Minibinder variants against a Pseudomonadota nucleotidyltransferase

The target was a nucleotidyltransferase from Pseudomonadota, or possibly one domain of it, with this sequence: MKNQDMRRRIAHAAARLLAEDGSLDYGSAKRKAARQLGAPDSGSLPDNQQVEEALRSYQALYQADETRAQLALLRQTAIEYMEQLADFDPHLTGAVLNGTAGPHADINLQLFTDEQKDVEFLLMRLASPYQAGEHRVPDAAGRAYPRYIIEDPRAPVDLVVYPATELRNMKRLQADGSPRRLRLPQVRALV

The starting design was a 90-residue helical minibinder: GKLTEAELKLQAEDAQGIADLKAKFMANKAKYNKKLDELAAEKKEKGMPDKEFEKKARKIAKHYGKKMKPLNDEMKEHYKILVALAHKAL

Predicted structure:
Amino acid sequence: MKNQDMRRRIAHAAARLLAEDGSLDYGSAKRKAARQLGAPDSGSLPDNQQVEEALRSYQALYQADETRAQLALLRQTAIEYMEQLADFDPHLTGAVLNGTAGPHADINLQLFTDEQKDVEFLLMRLASPYQAGEHRVPDAAGRAYPRYIIEDPRAPVDLVVYPATELRNMKRLQADGSPRRLRLPQVRALV
Amino acid sequence: GKLTEAELKLQAEDAQGIADLKAKFMANKAKYNKKLDELAAEKKEKGMPDKEFEKKARKIAKHYGKKMKPLNDEMKEHYKILVALAHKAL
């Protein structure tokens, strides 16, 4: 009982150290945490999975305010791009939509248009550097869709261009019943 | 807010840094778009094939992208500071 409680305390303290100092490895963080809690030796040390779970919990709890400030910036950035891409039926998806965006999250946009060359010409006019590539779907048809990554100073903007009809072939809801993607009016309601 | 007077000054300085860099970005963007407009006019006048237009447009975009990237990299550092200050103010 006391060893399980001490192990949990060490895992949480190690997670805090790892979140605050990117140069620590899990072993060093655990030993430092144990010393800080007065338990420098022994079988009270958590395993790395316990530390990793504590790290996710710490980041969810203590980075909520940082996540909120970052999320607001990323959602506003997404709105700016969706306004410029309005002719291409833009949808926001991914971590920025879901509210789970961390400090290094990309902004993920899906476009639904048959005018794919017009998308690239618009991106060229934006003047921000971008990388062109493909999004490959792992299916028997081997389908690939144009993909662009815009190097915006606030975050990378990852665009995938689908045929206009593809939207109706996509699932609308995530497993928890929330939307998989939102159009601009609904994204504006999030800010 | 729990920002100190020094932190409020830093916030204003980083916001001004972004504004200055955006002005430089927009000036280069204007020159870039002027060159694209000139290429589009040439395409219409001479009947330039789409593939030739796209190749020339990509060359112009690459040239100005090299000018834009350092501005964006510097703005990125200002945004990191502003997000951290916004977090502390909560």
């Amino acid at each position: 009982m006391k060893n399980q409680d001490m192990r949990r305390r060490i895992a949480h303290a190690a997670a805090r150290l790892l979140a605050e100092d990117g140069s620590l490895d899990y072993g060093s963080a655990k030993r430092k945490a144990a010393r800080q809690l007065g338990a420098p030796d022994s079988g009270s040390l958590p395993d790395n999975q316990q530390v990793e779970e504590a790290l996710r919990s710490y980041q969810a709890l203590y980075q909520a305010d940082e996540t909120r400030a970052q999320l607001a910036l990323l959602r506003q950035t997404a709105i700016e791009y969706m306004e410029q891409l309005a002719d291409f039926d833009p949808h926001l998806t991914g971590a920025v939509l879901n509210g789970t965006a961390g400090p290094h999250a990309d902004i993920n946009l899906q476009l639904f248009t048959d005018e794919q060359k017009d998308v690239e010409f618009l991106l060229m006019r934006l003047a921000s550097p971008y990388q062109a590539g493909e999004h490959r779907v792992p299916d028997a048809a081997g389908r690939a869709y144009p993909r662009y990554i815009i190097e915006d100073p606030r975050a990378p903007v990852d665009l995938v261009v689908y045929p206009a009809t593809e939207l109706r072939n996509m699932k609308r809801l995530q497993a928890d019943g929330s939307p998989r993607r939102l159009r601009l009016p609904q994204v504006r309601a999030l800010v | 807010g729990k920002l100190t007077e020094a932190e409020l000054k830093l916030q204003a300085e980083d916001a001004q840094g972004i504004a200055d860099l955006k002005a430089k970005f927009m000036a280069n963007k204007a020159k870039y778009n002027k060159k694209l407009d000139e290429l589009a006019a040439e395409k219409k006048e001479k009947g330039m094939p789409d593939k030739e237009f796209e190749k020339k447009a990509r060359k112009i975009a690459k040239h100005y992208g090299k000018k834009m990237k350092p501005l964006n990299d510097e703005m990125k550092e200002h945004y990191k500071i502003l997000v951290a200050l916004a977090h502390k103010a909560l």

The site spanned three stretches of the target: D65 to L73, K117 to P129, and a loop from E151 to R154. At the start, the binder's first helix lay against target M124 to A127, while its second ran past target P153 toward R68. All structures and outcomes here came from structure prediction, and binding was never measured. Each round was made on the working design, the best so far, and compared with it.

Round 1 made the binder changes K29I+Y32F+L90R, and the modelled interaction got much weaker. In the first helix, K29 had rested against target L126 and A127, and Y32 had hydrogen-bonded to the backbone of target M124. The terminal L90 had touched target R68, which an arginine might repel. The variant could not be placed reliably, and no single change could be blamed.

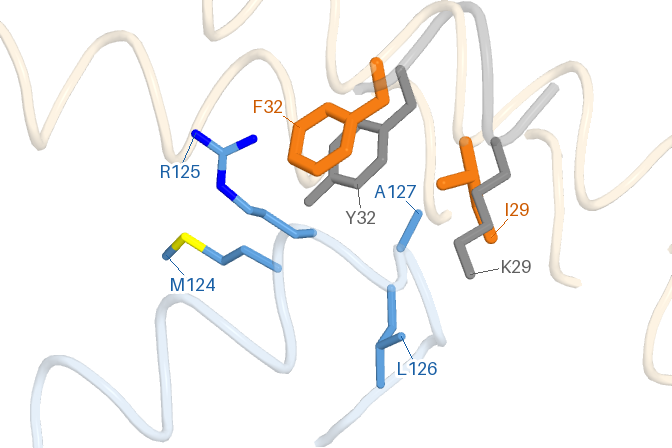
Y32F and K29I beside target M124 to A127, with old side chains in gray, new ones in orange and target residues in blue. In every panel, a dashed line is a polar contact in that particular model; only those that persist from model to model count as bonds in the text.

Round 2 tried R58E in the second helix, giving a design expected to be a weaker binder. The change reversed a charge, but neither side chain held a steady contact with the target, so the contacts did not explain the loss.

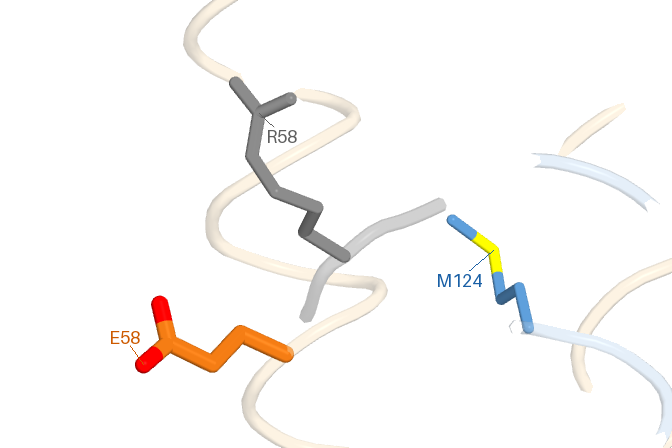
R58E near target M124.

With A40E, in round 3, the design was less likely to bind, by the model. Alanine had made no lasting contact from this first-helix position, whereas glutamate lay against target F121 and formed a salt bridge with target R125. However, binder F25 and K29 both lost contact with target A127, which may have cost more than the new pairing supplied.

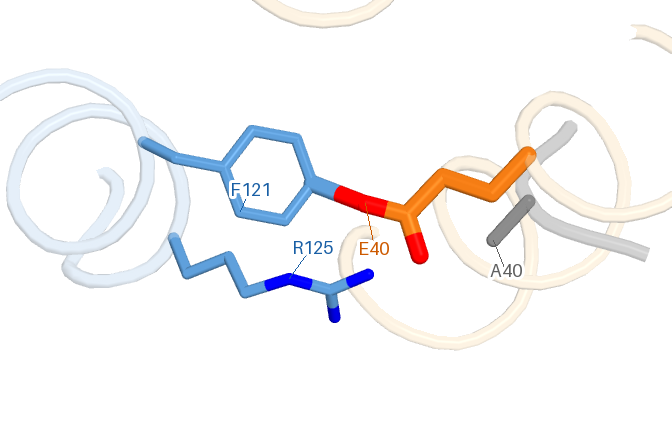
A40E with target F121 and R125.

Round 4 tested R58K, and the modelled interaction became far weaker. Lysine kept the positive charge and, like arginine, had no regular partner on the target. Binder H87 even gained a hydrogen bond to the backbone of target D65, leaving the drop unexplained.

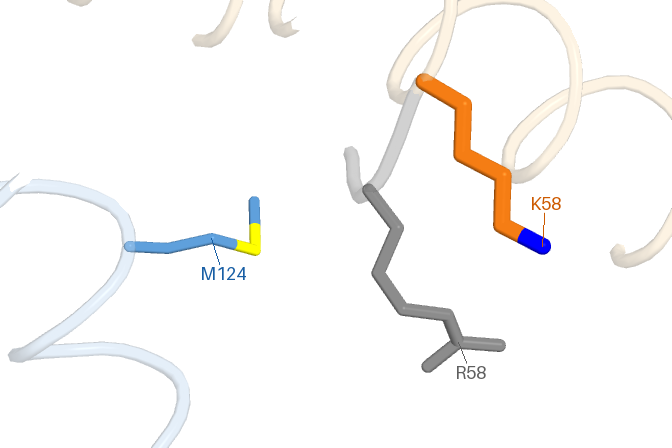
R58K near target M124.

Round 5 introduced G65A in the second helix, and the modelled interaction got stronger. Glycine had made no steady contact, while alanine's methyl group reached target P129. That nonpolar contact probably helped, as may alanine's greater preference for helices. This variant became the working design.

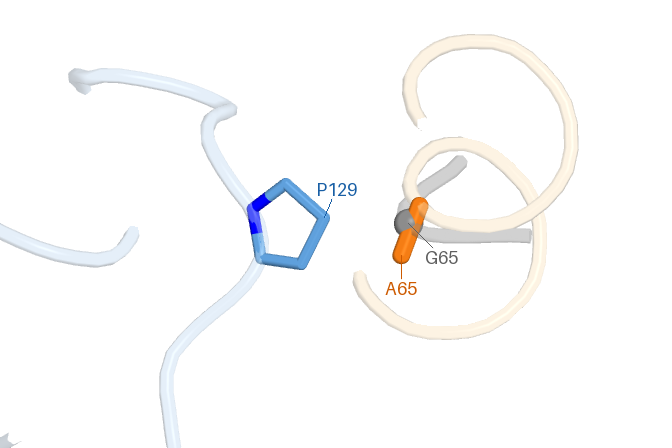
G65A beside target P129.

Round 6 combined D50Y+R58E+A86W, all in the second helix, and the result was expected to be a weaker binder. Y50 only grazed target K117, and W86 settled against target A69. In the working design, R58 now formed a salt bridge with target E120 and touched target M124, and glutamate did neither. Binder A65 also lost target P129, and binder K69 lost its salt bridge with target E151. Placing an acid near another acid plausibly contributed, though this round did not isolate it.

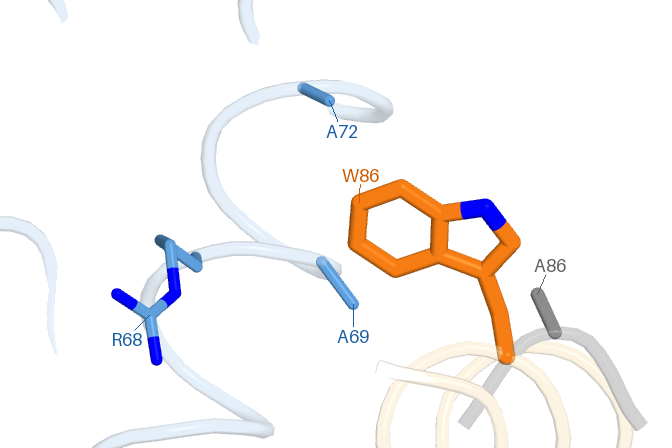
A86W with target R68, A69 and A72.

D37Y, in round 7, left the design much less likely to bind, by the model. From the first helix, D37 had formed a salt bridge with target R125, which a bulky, neutral tyrosine cannot replace. No dependable pose emerged, suggesting that the charge pair helped hold this helix in place.

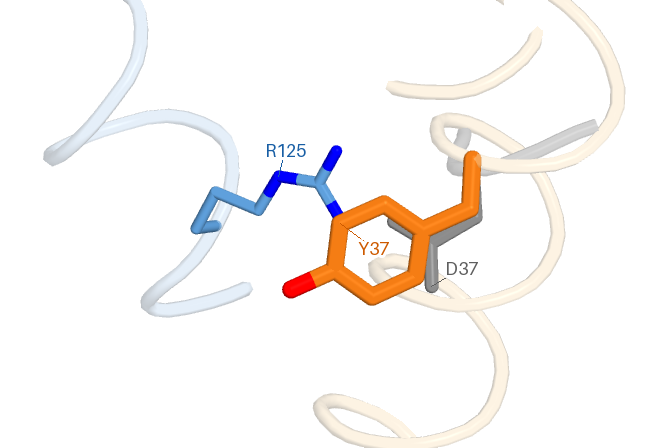
D37Y near target R125, with the variant laid onto the earlier design's pose.

Round 8 made K76D, which greatly weakened the modelled interaction. K76, in the second helix, had lain against target P153. Aspartate lacks lysine's long nonpolar stem and would bring a negative charge toward a target loop containing E151 and D152. Either could have mattered, but the variant's placement was too uncertain to tell.

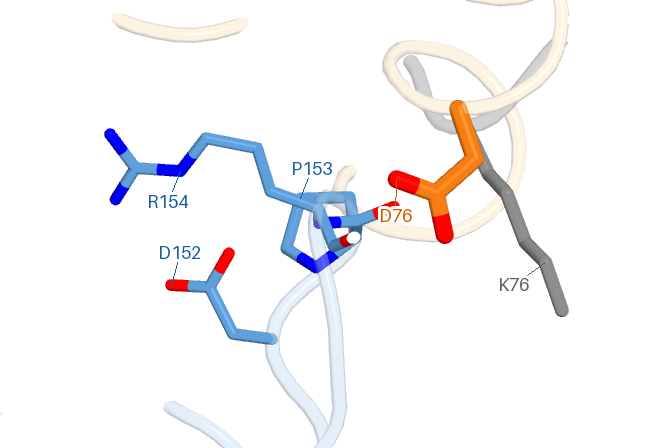
K76D near target D152, P153 and R154, with the variant overlaid on the earlier design's pose.

Round 9 applied N33F+D37R+N72R, and a far weaker binder was predicted. Binder N33 had hydrogen-bonded to both backbone and side chain of target R125, binder D37 had paired with its charge, and binder N72 had touched target P153. The model found no convincing arrangement for the variant. Replacing two polar partners of target R125 with a nonpolar ring and a like charge was a plausible cause, although N72R could also have contributed.

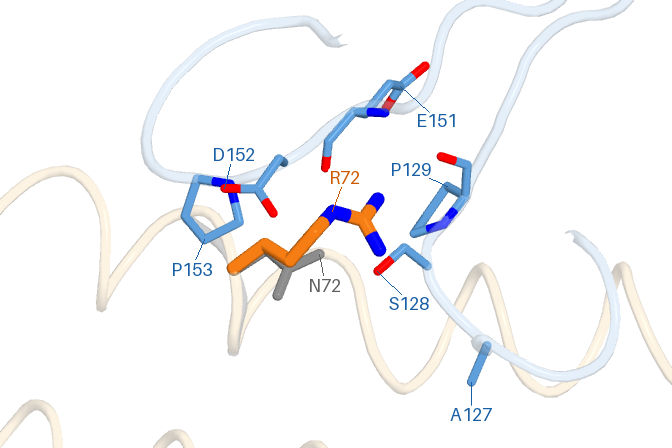
N72R near target A127 to P129 and E151 to P153, with the variant placed on the earlier design's pose.

After Y32L+M75V+V83K in round 10, the design was about as likely to bind as before, by the model. L32 touched target R125 and A127 but gave up the hydrogen bond to the backbone of target M124. V75 kept methionine's contact with target P153, and K83 traded packing against target A69 and Q70 for a hydrogen bond to the latter. Gains and losses may have cancelled, and the changes were not kept.

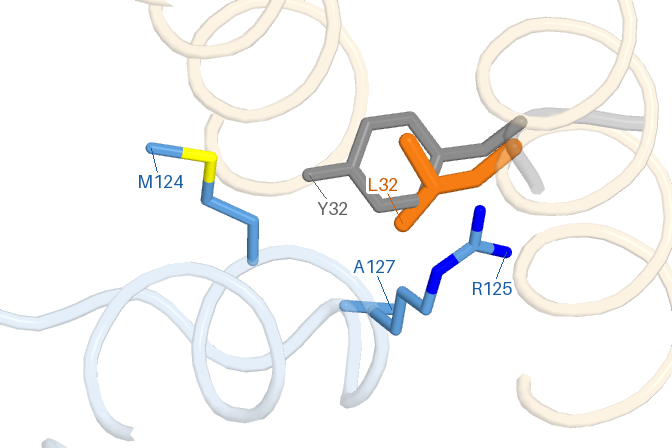
Y32L with target M124, R125 and A127.

Round 11 tried Y32N, and the design was expected to be a stronger binder. Asparagine preserved the hydrogen bond to the backbone of target M124 and the contact with target A127. Binder L36 and A61 now reached target M124, although binder N33 lost some hydrogen bonding to target R125. A smaller side chain that still made the polar contact may have let the helices sit closer to the target. Y32N joined G65A in the working design.

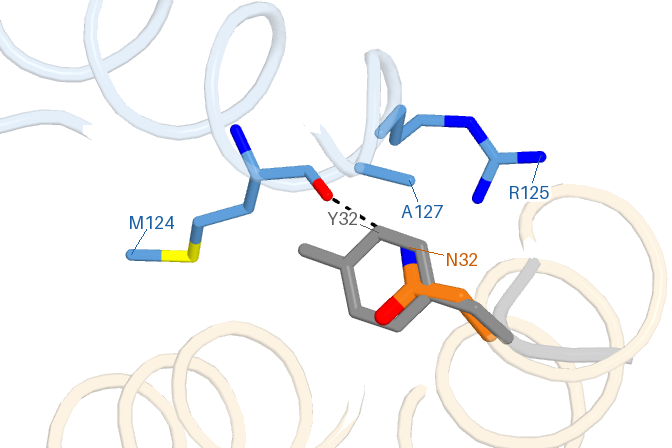
Y32N with target M124, R125 and A127, with the old binder laid onto the new pose.

In round 12, K29L+N33W+K69N made the modelled interaction much weaker. L29 and W33 retained their predecessors' contacts along target R125 to A127. Binder K69, however, had lain against target P129 and formed a salt bridge with target E151, while the shorter, neutral N69 merely brushed the proline. Binder N72 also lost its hydrogen bond to the backbone of target E151. These losses suggested a looser hold on that loop, but no change was tested alone.

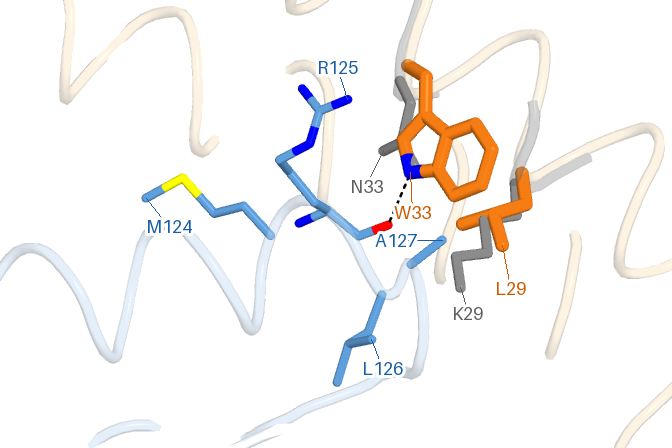
K29L and N33W beside target M124 to A127.

Round 13 brought A57T+M68V+H87E to the second helix, and the design was more likely to bind, by the model. T57 added target F121 to alanine's contact with target M124, and V68 stayed against target P129. H87 had touched target D65 and E66, whereas E87 lay against target E66 and T67 and hydrogen-bonded to the backbone of target R68 and A69. A carboxylate suits the exposed backbone NH groups at the start of a helix, which may explain part of the gain. The credit could not be divided, and all three changes were carried forward.

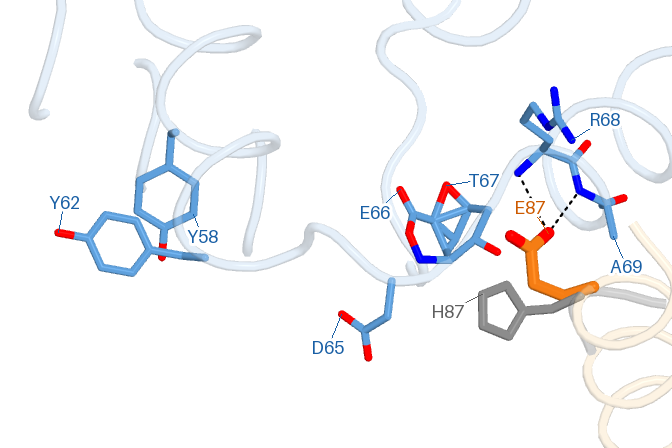
H87E with target Y58, Y62 and D65 to A69.

K69Y, in round 14, left the modelled interaction essentially unchanged. Tyrosine kept the contact with target P129 but lost the salt bridge with target E151. That bridge therefore seemed dispensable here, perhaps because an aromatic ring fits well against proline. The working design kept lysine.

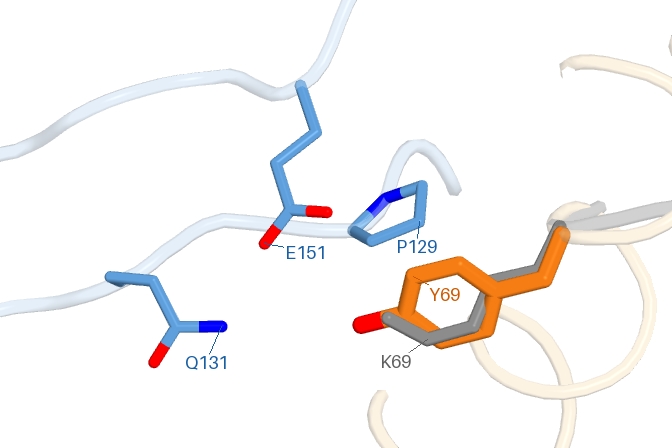
K69Y with target P129, Q131 and E151.

Round 15 tested L90I at the binder's end, and the variant was expected to bind about equally well. Both side chains rested against target R68, consistent with their similar size and nonpolar character. Leucine stayed.

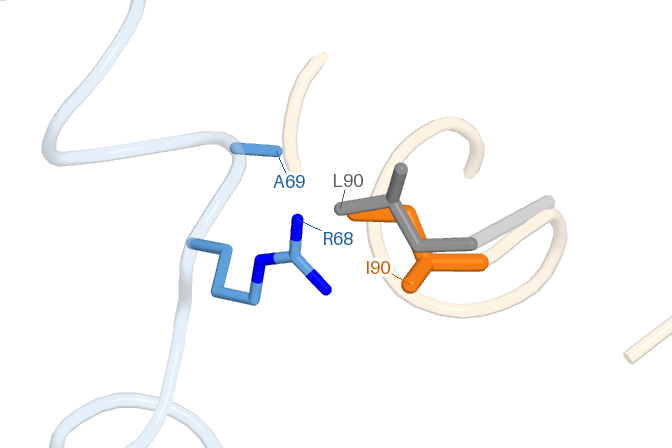
L90I beside target R68 and A69.

Round 16 made N33S+N72H+L90F, with little effect on the modelled interaction. S33 lost the hydrogen bond to the backbone of target R125 and scarcely reached that residue. H72 kept asparagine's contacts with target E151 and P153 and added target S128, while F90 touched target A69 as well as R68. The extra packing may have offset the lost bond. None of these changes was adopted.

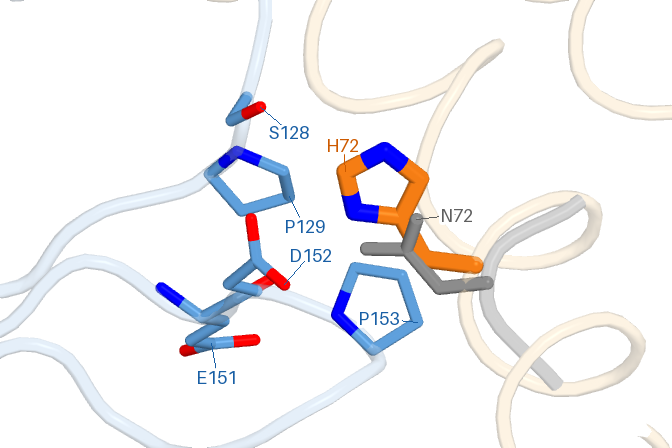
N72H with target S128, P129 and E151 to P153.

The best design overall came from round 13 and carried Y32N+A57T+G65A+M68V+H87E. It was expected to be a much stronger binder than the start, and its interface was predicted with confidence. Its sequence was: GKLTEAELKLQAEDAQGIADLKAKFMANKAKNNKKLDELAAEKKEKGMPDKEFEKKTRKIAKHYAKKVKPLNDEMKEHYKILVALAEKAL

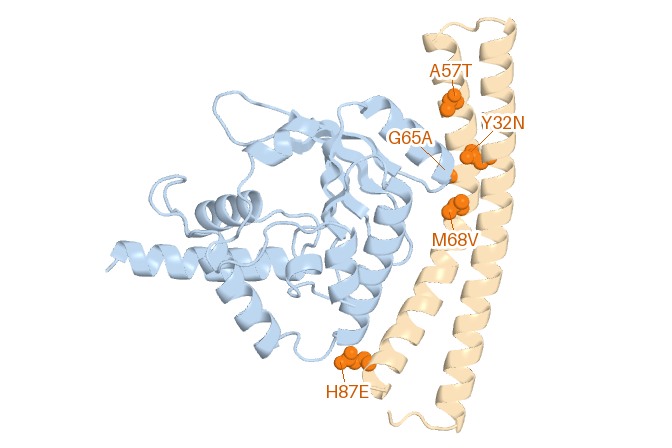
The whole final complex, with the target in pale blue, the binder in pale orange and side chains that differ from the start as orange spheres.

Against this target, the predictions favored a first helix built around target M124 to A127, with a small hydrogen-bonding side chain at binder position 32 and an acid at 37 to pair with target R125. Along the second helix, they favored alanine over glycine at 65, facing target P129, and retaining arginine at 58, near target E120, and lysine at 76, against target P153. Glutamate at binder position 87, meeting the backbone of target R68 and A69, was favored in combination with binder T57 and V68. Binder position 69 accepted lysine or tyrosine, and 90 accepted leucine or isoleucine.

The predictions argued against acids at binder positions 40, 58 and 76, against removing the acid at 37, and even against the conservative R58K. They also disfavored K29I+Y32F+L90R and K29L+N33W+K69N as sets. An added salt bridge or a larger side chain did not by itself ensure stronger predicted binding, so each new contact had to be weighed against what was lost elsewhere.